Fitting a minibinder to a stress-response A/B barrel domain-containing protein

How can a binder cover a surface where aromatic and methionine side chains lie among charged and polar ones? Nonpolar groups benefit from burial, while polar groups need new partners when they lose their water. This largely helical site on a stress-response A/B barrel domain-containing protein poses that problem to a 76-residue minibinder.

Target sequence: MIRHIFLGKARAEATPEQLEELCAAWRSLVGQVPGLRSLVAGRNISPRDQQYTVALVADLDDMEAWERYMQHPAHVAISQRLTSKLIQSDGRAMVQLVMEGQ

Starting binder: SLKAEIIYELEVAIDMLQEYLMFLDEMEAHREDLIQASGGKNKKAIKEYYEVREAKPTTRAQIKALKALLKAVKAL

The predicted pose of the binder on its target:
């Protein structure tokens, strides 16, 4: 199993309501993408560190499922409509972890 | 305004291509790992490795062209 982690820094004009819309759109991908097991997303609640303002954690069957996820039309539409508008292009990070013993 | 709408669409397009380039980097690294693990015998991973590598210069050229256009539009 693969755990995909995305961190993003919101643009100055992004509102909390818009960021919640983005997180809800990401969560809706579960059941649409073959091999996407779960997705949690939310705004960073840290009182001290807002270097990243939203986070997403998705669990996928394997790297092929991760590739389907990244290229899935529903995911691409979210990126085009919401992520590109709300999240700084240079304020993003992502990593994929191998999760053993699931 | 029309100018503002054009700028917005160019910024979205550039952002989407930059994300695709990052995705291509991840695909390339994964194929490298598969190739190394097989001692160079995984022919599917080798084929896909070169397909991904070929897509990167094209994607970079598209980003460069759109950034140049964006700069020109902003200067109007």
């Amino acid at each position: 199993m693969i755990r995909h982690i995305f961190l993003g820094k919101a643009r100055a004009e992004a509102t909390p309501e818009q960021l919640e819309e983005l997180c809800a759109a990401w969560r809706s991908l579960v059941g649409q993408v073959p091999g996407l097991r779960s997705l949690v997303a939310g705004r960073n609640i840290s009182p001290r560190d807002q270097q990243y303002t939203v986070a997403l954690v998705a669990d996928l069957d394997d790297m092929e499922a991760w590739e389907r996820y990244m290229q899935h039309p529903a995911h691409v539409a979210i990126s085009q409509r919401l992520t590109s508008k709300l999240i700084q292009s240079d304020g993003r990070a992502m990593v994929q972890l191998v999760m053993e013993g699931q | 305004s029309l100018k503002a709408e054009i700028i917005y669409e160019l910024e979205v397009a550039i952002d989407m291509l930059q994300e695709y380039l990052m995705f291509l980097d991840e695909m390339e690294a994964h194929r490298e790992d598969l190739i190394q693990a097989s001692g160079g015998k995984n022919k599917k991973a080798i084929k896909e490795y070169y397909e991904v590598r070929e897509a990167k210069p094209t994607t970079r050229a598209q980003i460069k062209a759109l950034k140049a256009l964006l700069k020109a539009v902003k200067a109007l």

Every structure and outcome here is computed, and none is measured in a laboratory. Each trial alters the template, the best design so far. Residues belong to the binder unless marked as the target's.

Trial 1. Is D to N at position 15, with F to Y at position 23, a gain, a loss or neutral for predicted binding?

Result: A loss. In the template's first helix, D15 hydrogen-bonds to target S84 and S89 and forms a salt bridge with target R92, while F23 rests against target W66, E67, M70 and Q71. The variant cannot be placed reliably. Either the lost charge or the added hydroxyl could be responsible.

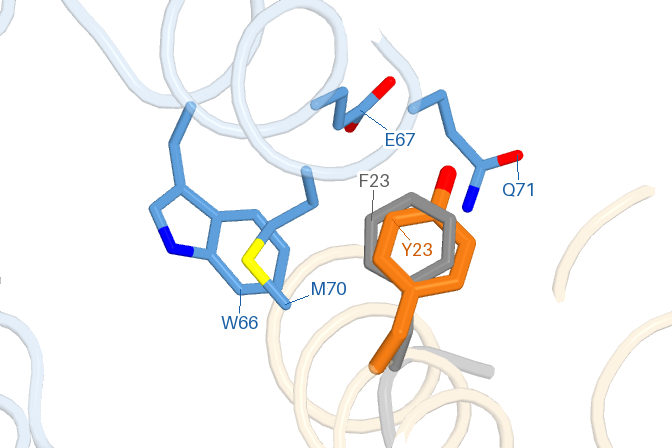
F to Y at position 23 beside target W66, E67, M70 and Q71, with the old side chain gray, the new one orange and target residues blue. In every panel, a dashed line is a polar contact in that particular model; the text counts only contacts that most of the models share.

Trial 2. What verdict describes the predicted effect of E to R at position 19, F to M at position 23 and K to A at position 44?

Result: Decline, and a large one. E19 and K44 only graze the target, so losing the broadly packed F23 ring is a plausible cause, as is putting a positive charge near target R92. No dependable pose emerges.

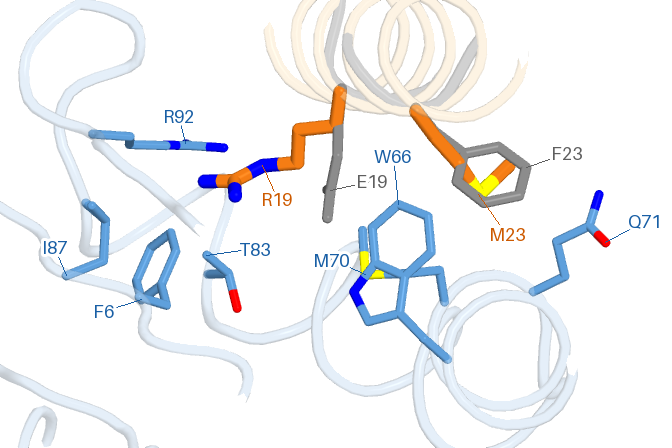
F to M at position 23 and E to R at position 19, overlaid on the template's pose, with target F6, W66, M70, Q71, T83, I87 and R92.

Trial 3. True or false: M to Q at position 16, E to Q at position 19 and H to Y at position 30 together weaken predicted binding.

Result: True, by a wide margin. In the template, M16 lies against target S79 and Q80, and H30 against target M63. Added polarity at 16 or bulk at 30 may disturb this fit, but the variant's placement is uncertain.

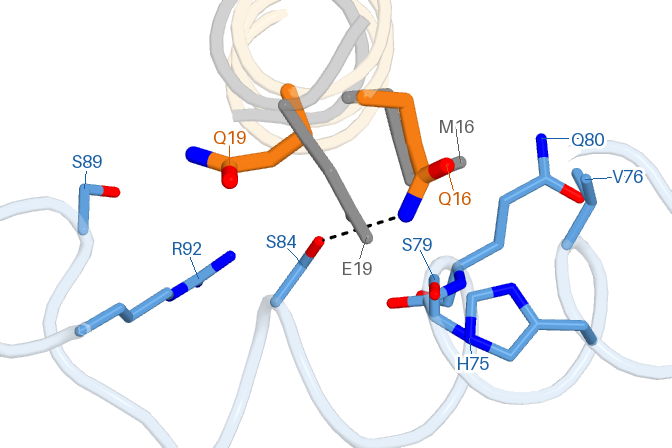
M to Q at position 16 and E to Q at position 19, with target H75, V76, S79, Q80, S84, S89 and R92.

Trial 4. Does M to L at position 22, with F to N at position 23, count as a predicted gain, loss or neutral change?

Result: A large loss, with no trustworthy pose. M22 meets M94 on a target strand, and leucine at least stays nonpolar. Small, polar asparagine departs much further from phenylalanine, making it the likelier cause, though it is not tested alone.

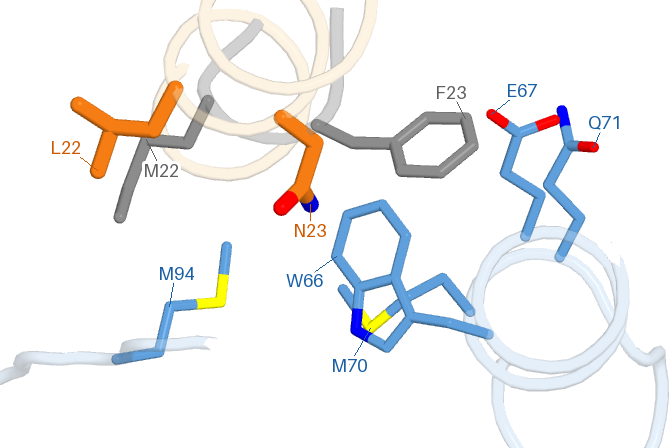
F to N at position 23 and M to L at position 22, overlaid on the template's pose, with target W66, E67, M70, Q71 and M94.

Trial 5. What is the predicted consequence of R to F at position 31?

Result: Decline, a steep one. R31 forms a salt bridge with target E67, which an uncharged ring cannot do. The variant has no convincing placement, but this single replacement suggests that the charge pair matters.

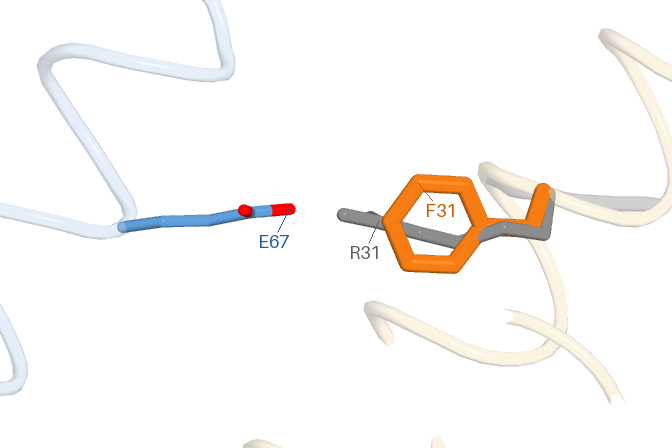
R to F at position 31, overlaid on the template's pose, with target E67.

Trial 6. True or false: with H to L at position 30, the binder is expected to hold less tightly than the template.

Result: True, far less tightly. Leucine might seem a natural partner for target M63, which H30 touches, yet no reliable complex is predicted. Histidine's flat shape or polarity may matter; the contact alone does not explain it.

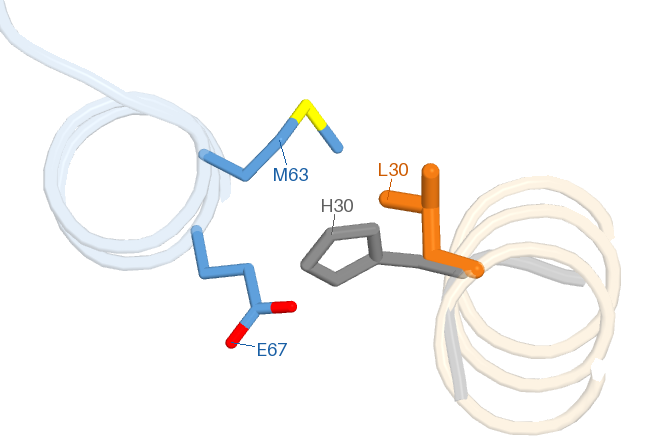
H to L at position 30, overlaid on the template's pose, with target M63 and E67.

Trial 7. Is E to I at position 26 a gain, a loss or neutral for predicted binding?

Result: A large gain, and this variant becomes the template. E26 lies against target W66. Isoleucine keeps that contact and also reaches target M94 and Q96 on the strand. A branched hydrocarbon probably suits tryptophan and methionine better than a carboxylate, which is costly to remove from water.

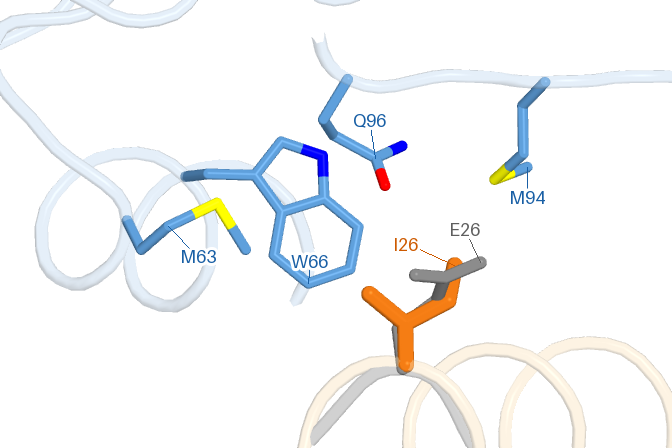
E to I at position 26, with target M63, W66, M94 and Q96.

Trial 8. What verdict describes the predicted effect of V to T at position 12?

Result: None, or nearly so, and the template keeps valine. V12 touches target Q80 and S84, while threonine retains only the first. Their similar branched shapes may explain the tolerance.

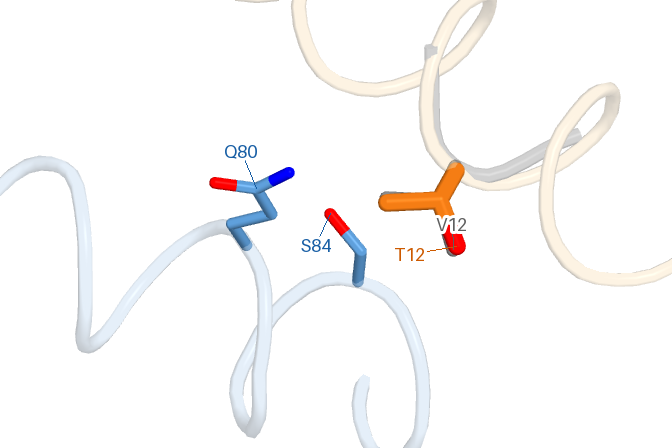
V to T at position 12, with target Q80 and S84.

Trial 9. True or false: Y to D at position 8, with E to Q at position 19, loosens predicted binding.

Result: False; predicted binding tightens, and both replacements carry forward. In the template, Y8 only brushes target R81 and K85, whereas D8 forms a salt bridge with that lysine. Q19 gives up the bridge that E19 makes to target R92 in this template. Elsewhere, V12 gains contact with target K85 and I26 loses target Q96. The new charge pair may help, but neither replacement is isolated.

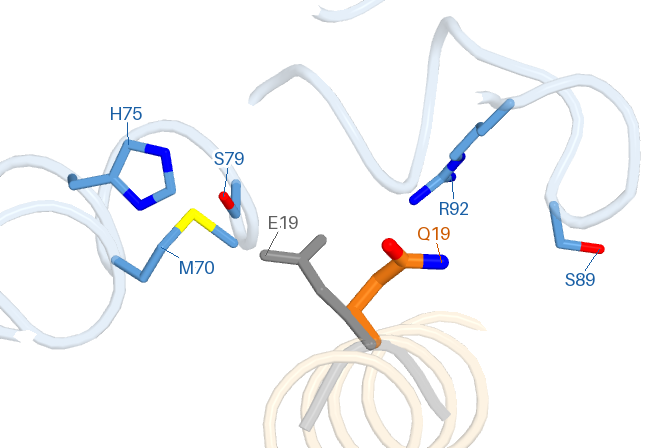
E to Q at position 19, with target M70, H75, S79, S89 and R92.

Trial 10. Does V to N at position 12 count as a predicted gain, loss or neutral change?

Result: A loss. V12 now sits against target Q80, S84 and K85, and asparagine keeps only the last. D15 gains a hydrogen bond to target S89, apparently too little to offset the lost packing.

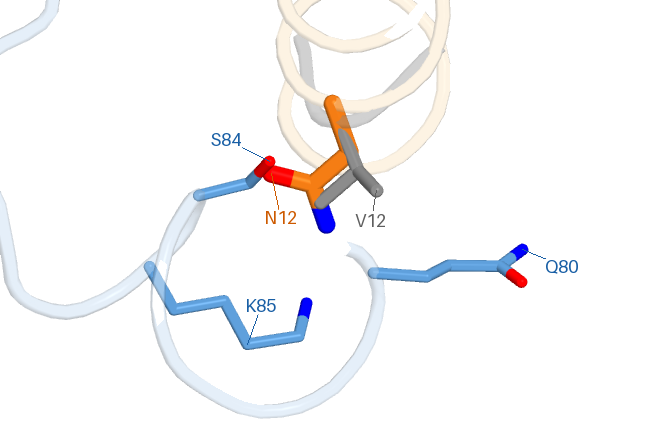
V to N at position 12, with target Q80, S84 and K85.

Trial 11. What is the predicted consequence of M to T at position 16 with F to K at position 23?

Result: Decline, a severe one that leaves the pose unresolved. Threonine has less reach toward target S79 and Q80, and lysine brings a charge where the ring meets target W66 and M70. Either could spoil the packing.

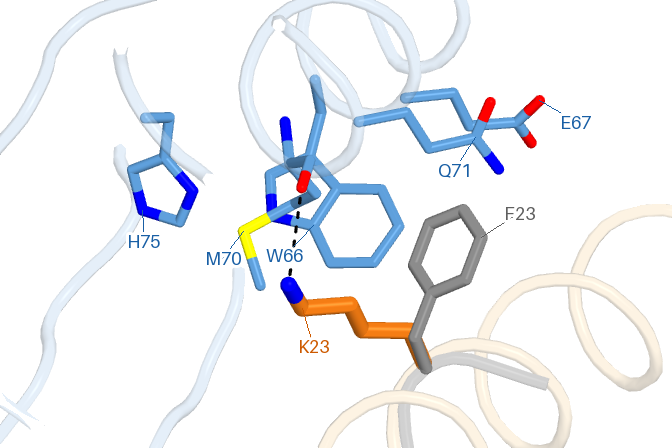
F to K at position 23, with target W66, E67, M70, Q71 and H75.

Trial 12. True or false: K to E at position 43, T to V at position 58 and Q to K at position 62 together weaken predicted binding.

Result: False; predicted binding is roughly equal, and the template stands. All three lie in the second helix and make no lasting target contact before or after, which probably explains the indifference.

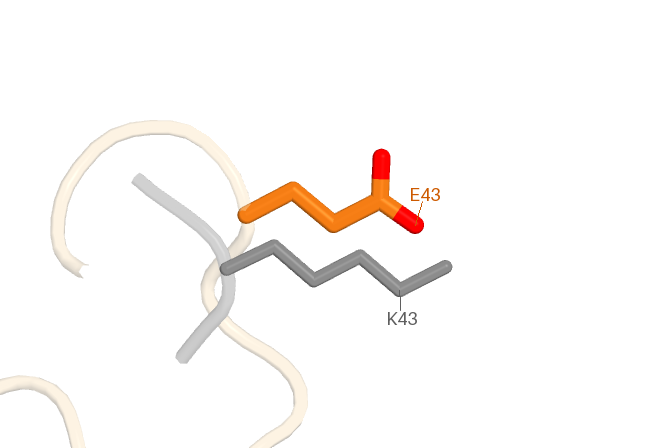
K to E at position 43, with no target residue near enough to draw.

Trial 13. Is V to S at position 12 a gain, a loss or neutral for predicted binding?

Result: A loss. Serine still touches target K85 and hydrogen-bonds to target S84, but valine's packing against target Q80 and S84 disappears, as does the bond from D15 to target S84. E9 gains a salt bridge with target K85 and M16 reaches target S84, seemingly without making up the difference.

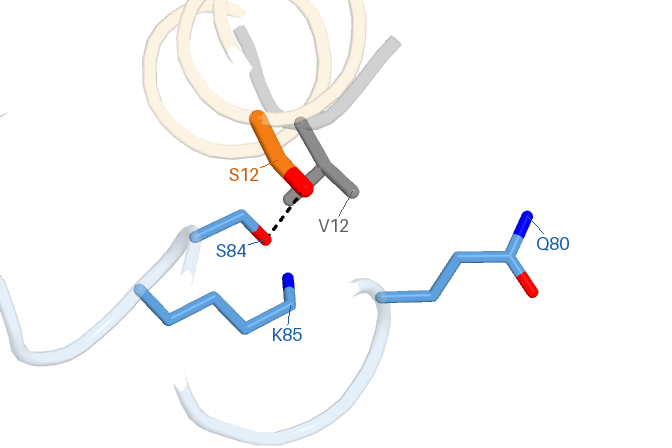
V to S at position 12, with target Q80, S84 and K85.

Trial 14. What verdict describes the predicted effect of M to S at position 16?

Result: Decline. Methionine spans target S79 and Q80, whereas serine scarcely reaches the latter, and V12 also loses target K85. The short side chain probably leaves this stretch of target helix poorly covered.

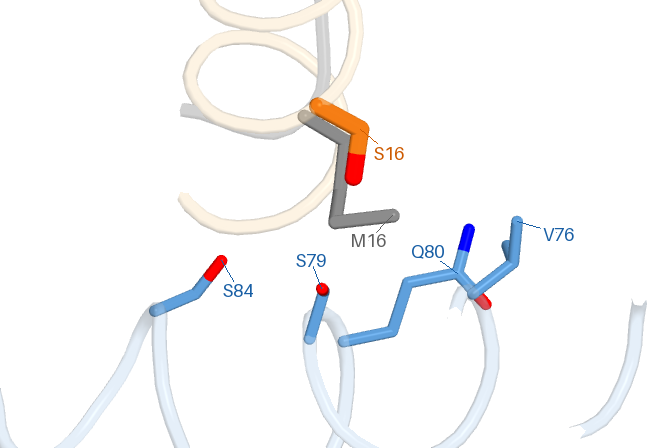
M to S at position 16, with target V76, S79, Q80 and S84.

Trial 15. True or false: with I to V at position 26, M to K at position 27 and Q to K at position 36, the binder is expected to hold less tightly.

Result: False; it is expected to hold more tightly, and all three enter the template. V26 keeps the contact with target W66, K27 lies against target E67 as methionine does, and position 36 still makes no steady contact. Q19 gains a hydrogen bond to target S79. Lysine may complement the nearby glutamate, although no salt bridge appears and the credit cannot be divided.

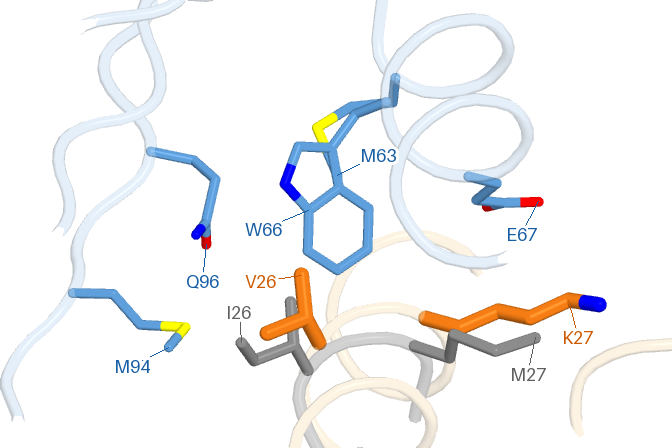
I to V at position 26 and M to K at position 27, with target M63, W66, E67, M94 and Q96.

Trial 16. Do M to Y at position 16, Q to E at position 19 and K to R at position 44 amount to a predicted gain, loss or neutral change?

Result: A loss. Y16 keeps target Q80 but trades target S79 for V76. E19 retains the hydrogen bond to target S79 and adds contact with target M70, while R44 turns a glancing approach to target E64 into a salt bridge. These contacts do not explain the decline, though a bulky ring or a partly buried charge could carry a cost.

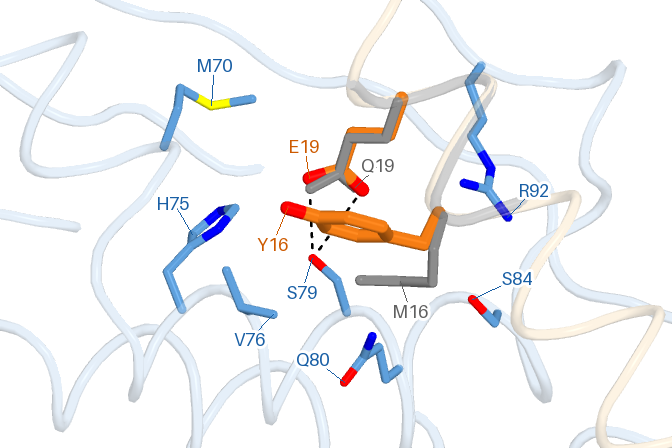
M to Y at position 16 and Q to E at position 19, with target M70, H75, V76, S79, Q80, S84 and R92.

The best design comes from trial 15. It carries D8, Q19, V26, K27 and K36, and is predicted to bind far better than the start.

Final binder: SLKAEIIDELEVAIDMLQQYLMFLDVKEAHREDLIKASGGKNKKAIKEYYEVREAKPTTRAQIKALKALLKAVKAL

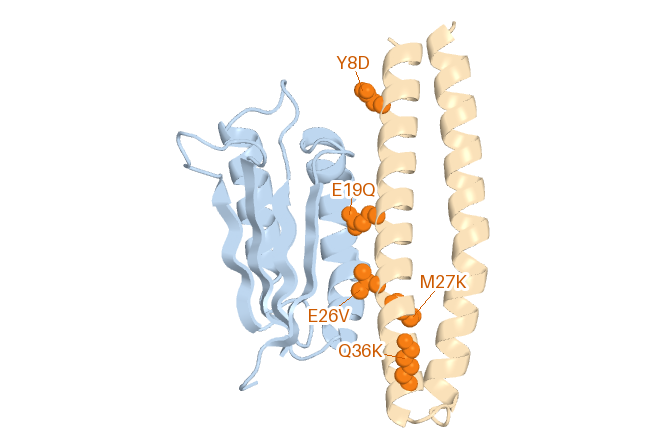
The final complex, with the target pale blue, the binder pale orange and side chains that differ from the start as orange spheres.

The predictions favor an interface carried by the binder's first helix, with F23 and a branched nonpolar residue at 26 against target W66, and M22 against target M94. They prefer valine or similarly shaped threonine at 12, methionine at 16, histidine at 30 and arginine at 31 opposite target E67. D15 near target R92, along with D8, Q19 and K27, also belongs to the favored pattern, though the evidence for these, as for M22 and F23, comes only from combined replacements. The predictions argue against glutamate at 26, serine or asparagine at 12, serine at 16, leucine at 30 and phenylalanine at 31, and every variant that gives up F23 fares worse.